# Nanobody substitutions against DnaJ

The target is the molecular chaperone DnaJ from Desulfovibrionaceae, possibly a single domain of it.

Target sequence: MRWYGIDDLSAEDTARLAQALKDMELSSGMDGLYWLPVPEARLSPVQREHQADCGPYVLGLELEEHSLRLELLVRARGRLRCDCVHYAGPELRAHMIAYLEQLLVDLGITG

Starting nanobody, numbered sequentially rather than by an antibody scheme: QVQLQESGGGLVQPGGSLRLSCAASGFIIFFNRMSWVRQAPGEGREWVSSIIPAFDVTYYADSVKGRFTIARDNVKNTLYLLMDSLKSDDTAVYYCARKDPKGKLTSWGQGTQVTVSS

Here is the predicted structure of the unmutated complex.
């Protein structure tokens, strides 16, 4: 599983989600792209070992007018040449998807 | 309209513990990045800890890692800082803060004084 997506969102719902992500200071600096933080407890062993140099670790969330897409590649924002950049394992991806879905529910977004 | 009110400070001996509270009104802490900062006499403000409640992610300054714990109660809309193993260097006024999307602190109250002395 390389990504998670929802394709049936209203423009008002995606705008509400975008505003919440901005208020959490998760904007990437590129329109429609946000960095979701990966908790330290859910990093892989190599990621935990490297976090002082390569962290923070994030997943990319892309918002469009009527959809969202969460890429499940764990990105290192501190350095790019480490082998600590790899796809989320089953437990991490389940965690990140559950928290994203709970945020949608808490914002009143069905999906 | 946005208000933050810190409490829970006091005088404590080295090695002691305190729990600071920050009651928030005018916004919902769950949907925001929240921080604790502190200011010692004659010093600039020093970032202590942050939390992103919606993703349950916490950050700590190196000087407090392992000794301080940031937490929240979403129902009470309240932020906490649990401070253990306090040292004299932790003496400061502690403030909670929300940063707006442009990274500026939007408000903090009068702060709460923490004094660690023998």
């Amino acid at each position: 599983m390389r990504w998670y997506g929802i394709d049936d969102l209203s423009a008002e719902d995606t705008a509400r989600l975008a505003q919440a992500l901005k208020d959490m200071e998760l904007s990437s600096g590129m329109d429609g792209l946000y960095w979701l933080p990966v908790p330290e407890a859910r990093l892989s062993p190599v990621q935990r070992e490297h976090q002082a140099d390569c962290g923070p670790y994030v997943l990319g969330l892309e918002l469009e007018e009527h959809s969202l897409r969460l890429e499940l590649l764990v990105r290192a924002r501190g350095r790019l040449r480490c082998d600590c950049v790899h796809y989320a394992g089953p437990e991490l991806r389940a965690h990140m998807i559950a928290y994203l879905e709970q945020l949608l529910v808490d914002l009143g977004i069905t999906g | 309209q946005v208000q933050l009110q810190e409490s829970g400070g006091g005088l404590v001996q080295p090695g002691g513990s305190l729990r600071l509270s920050c009651a928030a009104s005018g916004f919902i802490i769950f949907f925001n990045r929240m921080s604790w900062v502190r200011q010692a006499p004659g010093e600039g403000r020093e970032w202590v800890s942050s939390i992103i409640p919606a993703f349950d992610v916490t950050y700590y300054a190196d000087s407090v890692k392992g000794r301080f714990t940031i937490a929240r109660d979403n129902v009470k809309n309240t932020l906490y800082l649990l401070m253990d193993s306090l040292k004299s260097d932790d003496t400061a006024v502690y403030y909670c803060a929300r940063k707006d999307p442009k990274g500026k602190l939007t408000s903090w109250g009068q702060g709460t004084q923490v004094t660690v002395s023998s």

However plausible they look, all the structures and binding effects here are computed, not measured.

## Around target Glu25 and Pro37

Does p.Arg33Lys + p.Asp100Ser affect how the starting nanobody binds? It seems to: predicted binding weakens greatly, and the complex cannot be modelled reliably. In the binder's CDR1, Arg33 forms a salt bridge with target Glu25, rests against Met24 and shares a backbone hydrogen bond with Asp23, while Asp100 in CDR3 only grazes Glu25. Lysine keeps the charge but may lack arginine's reach, though the serine could also be responsible. The starting design remains the current lead.

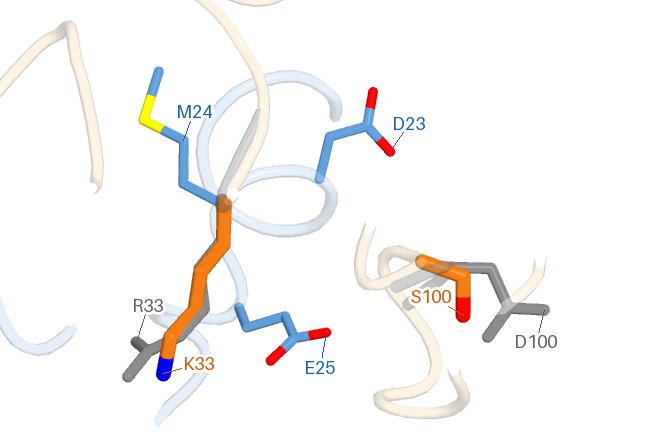
p.Arg33Lys + p.Asp100Ser laid onto the earlier pose, with old side chains gray, new ones orange, and target Asp23, Met24 and Glu25 blue. The close-ups each come from a single predicted structure, whose polar contacts are dashed; the text follows the consensus of the predictions, so the two can differ.

How is binding affected by p.Arg33Tyr + p.Phe55Tyr? Very negatively, in the prediction, which finds no dependable docking. Binder Phe55, in CDR2, sits among target Met24, Leu26, Leu36, Pro37, Tyr99 and Leu103. A hydroxyl may be costly in such greasy surroundings, but the binder also gives up the charge of Arg33.

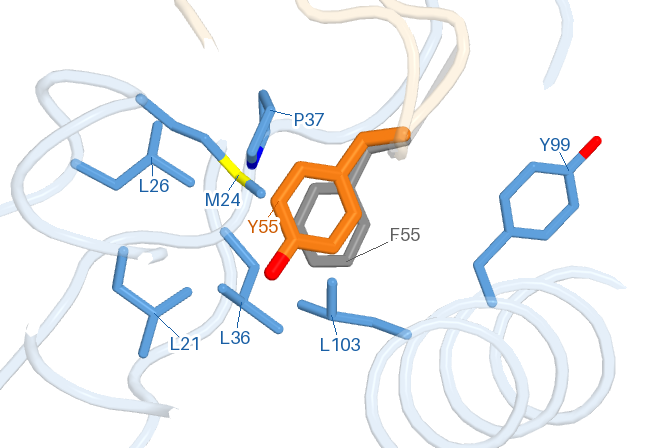
p.Phe55Tyr on the earlier pose, among target Met24, Leu26, Leu36, Tyr99 and Leu103.

Where does p.Val57Trp + p.Tyr59Ala stand relative to the current lead? Far behind in predicted binding, with its placement uncertain. In CDR2, Val57 lies against target Pro37 and Pro39, and binder Tyr59 brushes Pro37. Tryptophan may be too bulky, or the tyrosine ring may be missed.

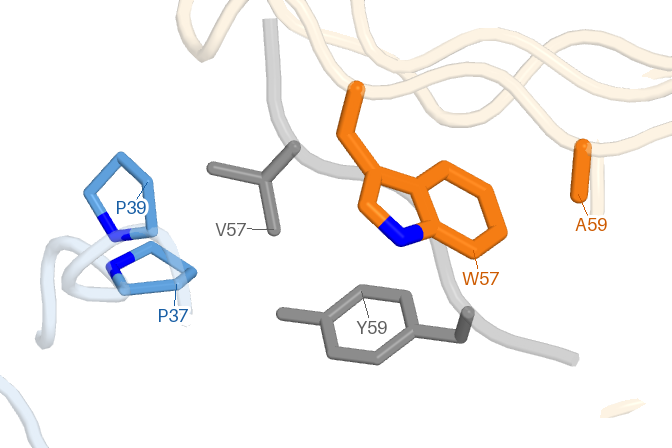
p.Val57Trp + p.Tyr59Ala beside target Pro37 and Pro39.

Suppose p.Lys99Gly is introduced: what happens to binding? It is predicted to fall sharply, leaving no trustworthy complex. Lys99 in CDR3 leans on target Glu25. Glycine removes that side chain and frees the backbone, but the lost contact alone does not explain so large a drop.

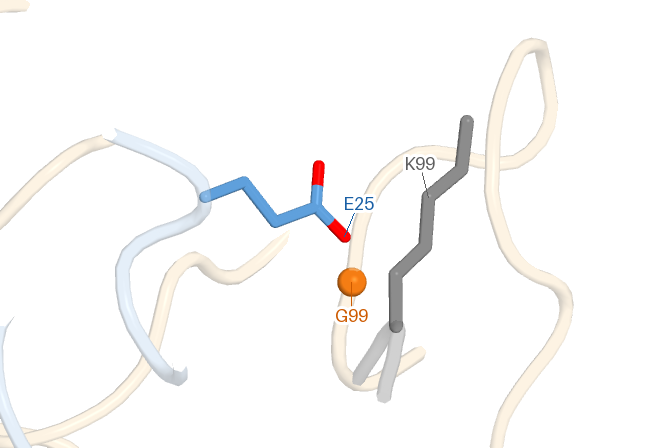
p.Lys99Gly on the earlier pose, next to target Glu25.

## CDR1 and the target's helices

Is p.Phe31Trp deleterious to binding? Yes, severely so by prediction, and no clear binding mode emerges. Binder Phe31 nestles against Leu103, Asp106 and Leu107 on a target helix. Tryptophan is also aromatic, so its larger size is a likely difficulty.

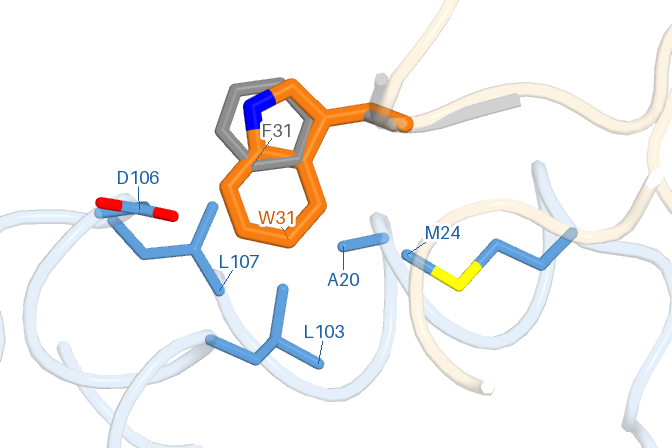
p.Phe31Trp on the earlier pose, with target Leu103, Asp106 and Leu107.

Does p.Phe31Tyr retain, exceed or fall short of the current lead's binding? It is predicted to fall far short, with no settled orientation. The only addition is a hydroxyl, which suggests that the surface around target Leu103 and Leu107 accepts little extra length or polarity.

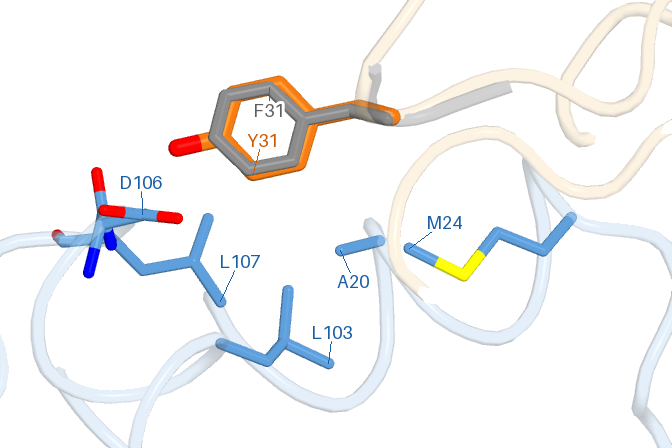
p.Phe31Tyr on the earlier pose, with target Leu103, Asp106 and Leu107.

Does p.Arg33Tyr on its own affect binding? It seems to: modelled binding weakens drastically, and the docking becomes unreliable. Tyrosine cannot form the salt bridge to target Glu25, a plausible part of the loss. This substitution is therefore damaging even with binder Phe55 intact.

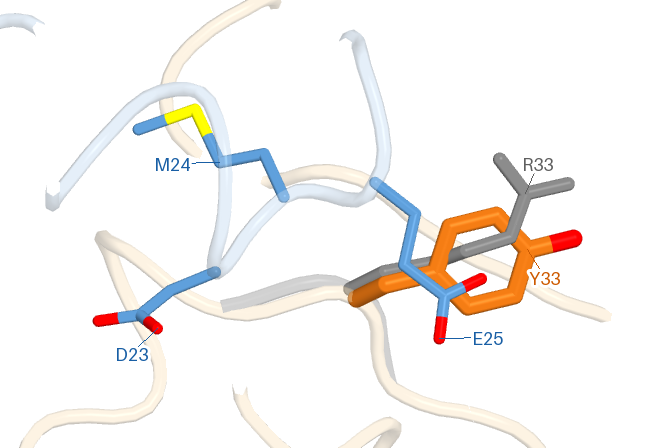
p.Arg33Tyr on the earlier pose, with target Asp23, Met24 and Glu25.

## The three CDRs around target Met24 and Glu25

How is binding affected by p.Ala54Ser + p.Val57Ile? Very negatively, according to a prediction that cannot place the binder securely. Binder Ala54 contacts target Met24, and Val57 meets the target's Pro37 and Pro39. Each substitution adds little bulk, hinting at a tight fit or a dislike of serine's polarity, but their effects cannot be separated.

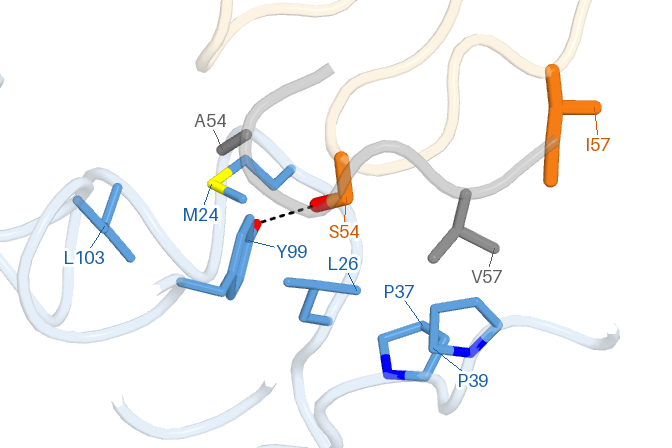
p.Ala54Ser + p.Val57Ile near target Met24, Pro37 and Pro39.

Where does p.Ile52Val stand relative to the current lead? Far behind in computed binding, without a convincing complex. Ile52 in CDR2 presses against target Met24. Valine is just one carbon smaller, so that carbon may be needed to fill the space beside the methionine.

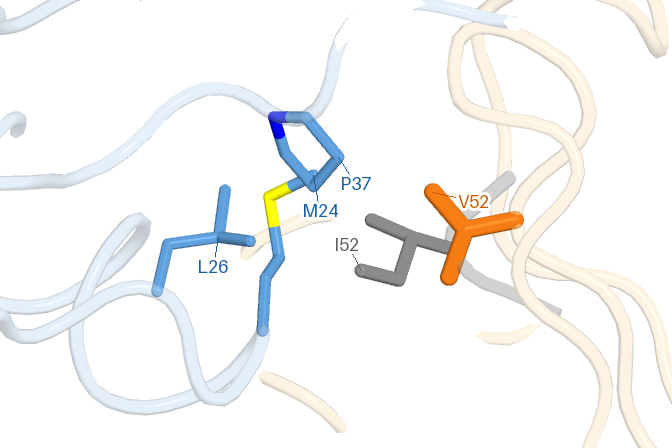
p.Ile52Val with target Met24, Leu26 and Pro37.

What happens to binding if p.Arg33Ala + p.Lys99Gly is introduced? It is expected to decrease steeply, and the bound arrangement is unclear. Both binder side chains carried positive charge beside target Glu25. Since p.Lys99Gly alone already harms the starting design, the alanine's share is unknown.

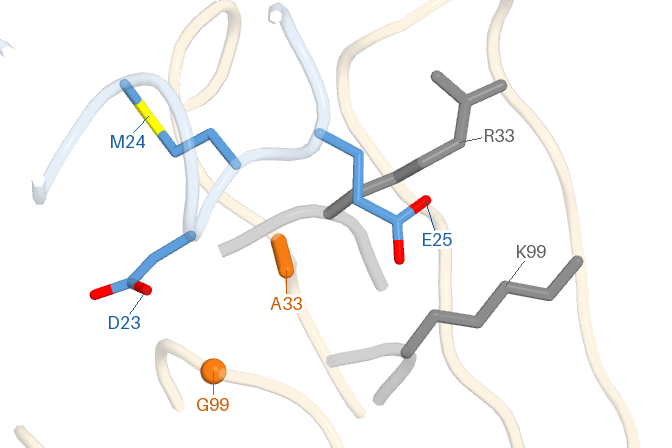
p.Arg33Ala + p.Lys99Gly with target Asp23, Met24 and Glu25.

Is p.Ile28Arg + p.Asp100Gly deleterious to binding? No, it is predicted to be advantageous. Position 28 in CDR1 makes no lasting target contact before or after. Binder Asp100 only skimmed target Glu25, whereas Gly100 hydrogen-bonds to it through the backbone. Removing a like charge and loosening the loop may allow this, although neither substitution is tested alone. Both carry forward in the current lead.

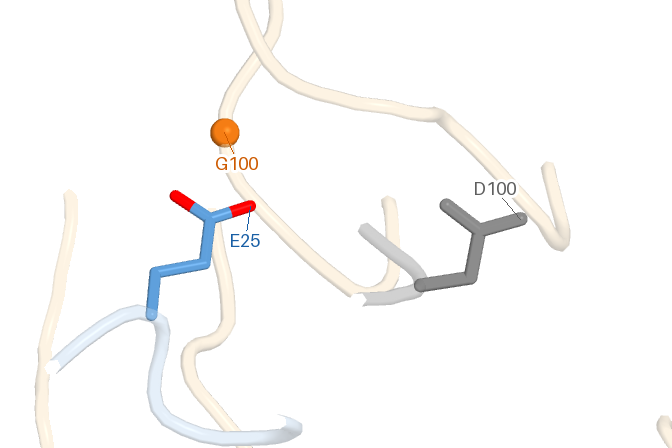
p.Asp100Gly beside target Glu25, with the old binder laid onto the new pose.

Does p.Phe31Leu + p.Phe55His retain, exceed or fall short of the current lead's binding? It falls far short in the prediction, with no credible docking. Leucine offers target Leu103 and Leu107 less surface than binder Phe31 did, and histidine brings polarity to the patch around target Leu26 and Leu36. Either could spoil the packing.

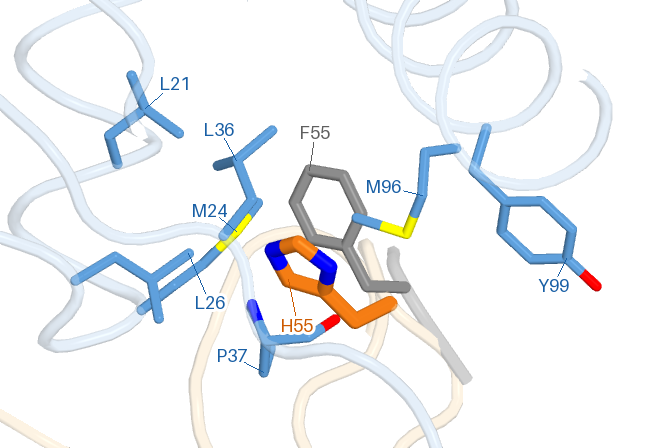
p.Phe55His on the earlier pose, among target Met24, Leu26, Leu36 and Tyr99.

Does p.Phe31Arg + p.Val57Met affect binding? It seems to: predicted binding weakens greatly, and the interface is left undefined. Arginine might pair with target Asp106, but it puts charge where binder Phe31 met leucines. Methionine also lengthens the side chain facing the target's prolines, so the cause is ambiguous.

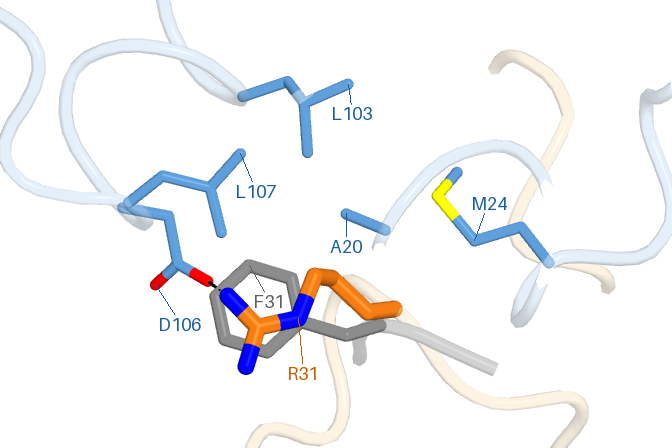
p.Phe31Arg with target Leu103, Asp106 and Leu107.

How is binding affected by p.Arg33Gly + p.Leu105Met? Very negatively as modelled, with the binder's position in doubt. Leu105 in CDR3 has no consistent target contact, so the likelier cause, though unproven, is losing the arginine side chain from target Met24 and Glu25.

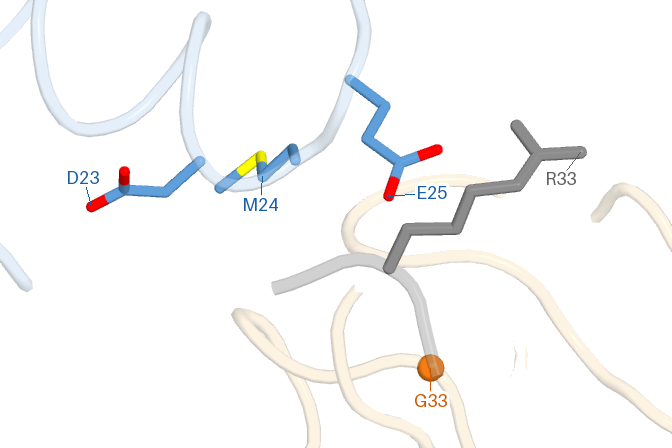
p.Arg33Gly with target Asp23, Met24 and Glu25.

Where does p.Lys99Gly + p.Lys104Arg stand relative to the current lead? Far ahead in predicted binding. Binder position 99 goes from resting on target Glu25 to grazing it, and position 104, also in CDR3, grazes it before and after. Meanwhile, binder Arg33 gains a hydrogen bond to the backbone of target Met24.

The same p.Lys99Gly was very harmful in the starting design, so context evidently matters. Alongside Gly100 or Arg104, it may let Arg33 settle differently, but neither new substitution can take sole credit. Both join the current lead.

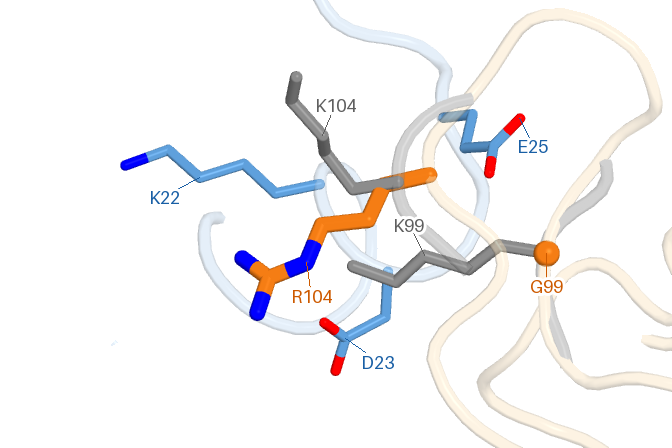
p.Lys99Gly + p.Lys104Arg near target Lys22, Asp23 and Glu25.

## The hydrophobic patch and the interface rim

Suppose p.Asn32Arg + p.Ala54Trp is introduced: what happens to binding? It is predicted to drop heavily, and no reliable complex results. Asn32 in CDR1 lightly touches target Asp23 and Met24, while binder Ala54 fits against that methionine. Both replacements are much larger, so crowding is a reasonable guess.

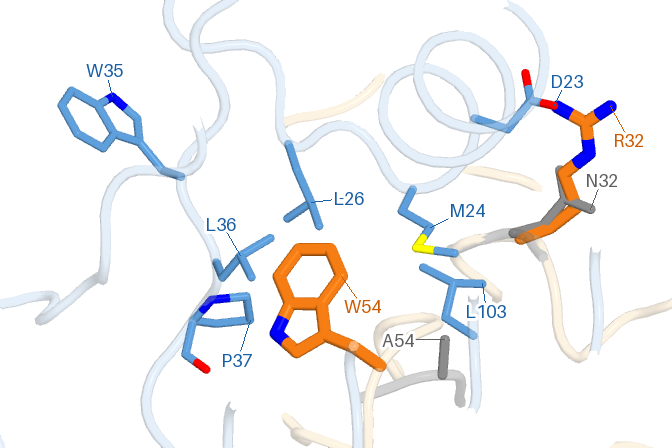
p.Asn32Arg + p.Ala54Trp on the earlier pose, with target Asp23, Met24, Leu26 and Leu36.

Is p.Tyr59Asn + p.Arg104Tyr deleterious to binding? Yes, strongly so in the prediction. Binder position 59 loses its faint contact with target Pro37, while Tyr104 skims target Glu25 as the arginine did. Elsewhere, binder Phe55 picks up contact with Pro37, but Arg33 loses its hydrogen bond to the Met24 backbone. That indirect loss may contribute, whichever substitution causes it.

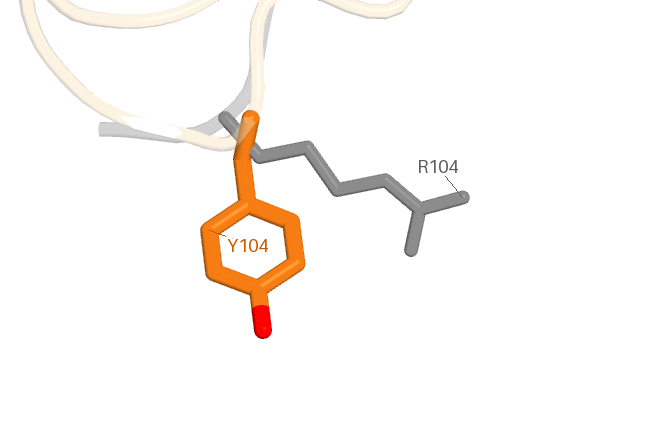
p.Arg104Tyr, with no target residue near enough to be drawn.

Does p.Phe30Thr retain, exceed or fall short of the current lead's binding? It is predicted to exceed it. Phe30 in CDR1 lay against target Asp106, whereas Thr30 only brushes Asp106 and Met24, and binder Asp56 no longer rests on target Tyr99. A small polar residue may suit an acidic neighbor better, but the contacts do not explain the gain. The substitution is kept.

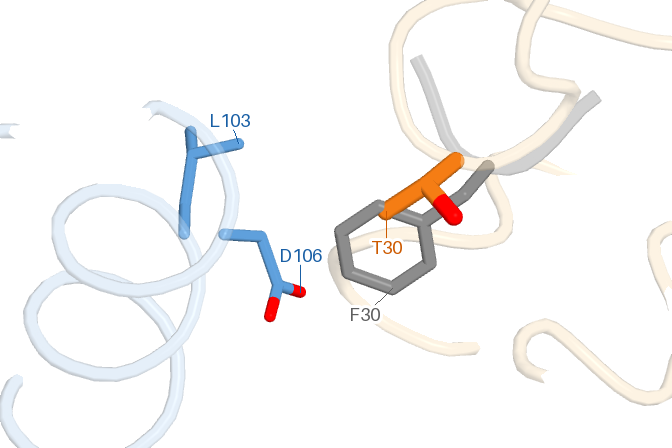
p.Phe30Thr beside target Leu103 and Asp106.

## The whole interface

The best design overall carries p.Ile28Arg + p.Phe30Thr + p.Lys99Gly + p.Asp100Gly + p.Lys104Arg. Its interface is confidently modelled, and its predicted binding is far better than the starting design's.

Final sequence: QVQLQESGGGLVQPGGSLRLSCAASGFRITFNRMSWVRQAPGEGREWVSSIIPAFDVTYYADSVKGRFTIARDNVKNTLYLLMDSLKSDDTAVYYCARGGPKGRLTSWGQGTQVTVSS

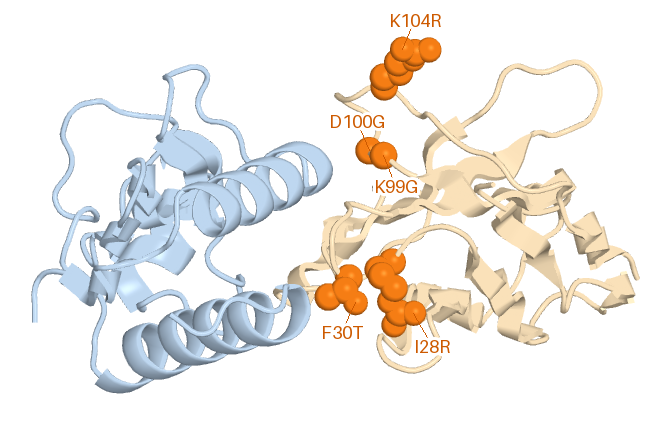
The final complex, with the target pale blue, the binder pale orange, and side chains that differ from the start as orange spheres.

The predictions favor a closely fitted hydrophobic core in the binder: Phe31 against target Leu103 and Leu107, Phe55 among Met24, Leu26, Leu36, Tyr99 and Leu103, Ile52 and a small Ala54 against Met24, and a compact Val57 at Pro37. Every design that alters these binder residues fares much worse, although only positions 31 and 52 are tested singly.

For the target's Asp23 to Glu25 stretch, they favor arginine at binder position 33, supported by a backbone hydrogen bond from Gly100. Gly99 is favored only in the company of Arg28, Gly100 and Arg104, and threonine is preferred to phenylalanine at position 30. The changes to avoid, on these predictions, are replacing Arg33, shortening Ile52, and adding bulk or polarity to the hydrophobic core.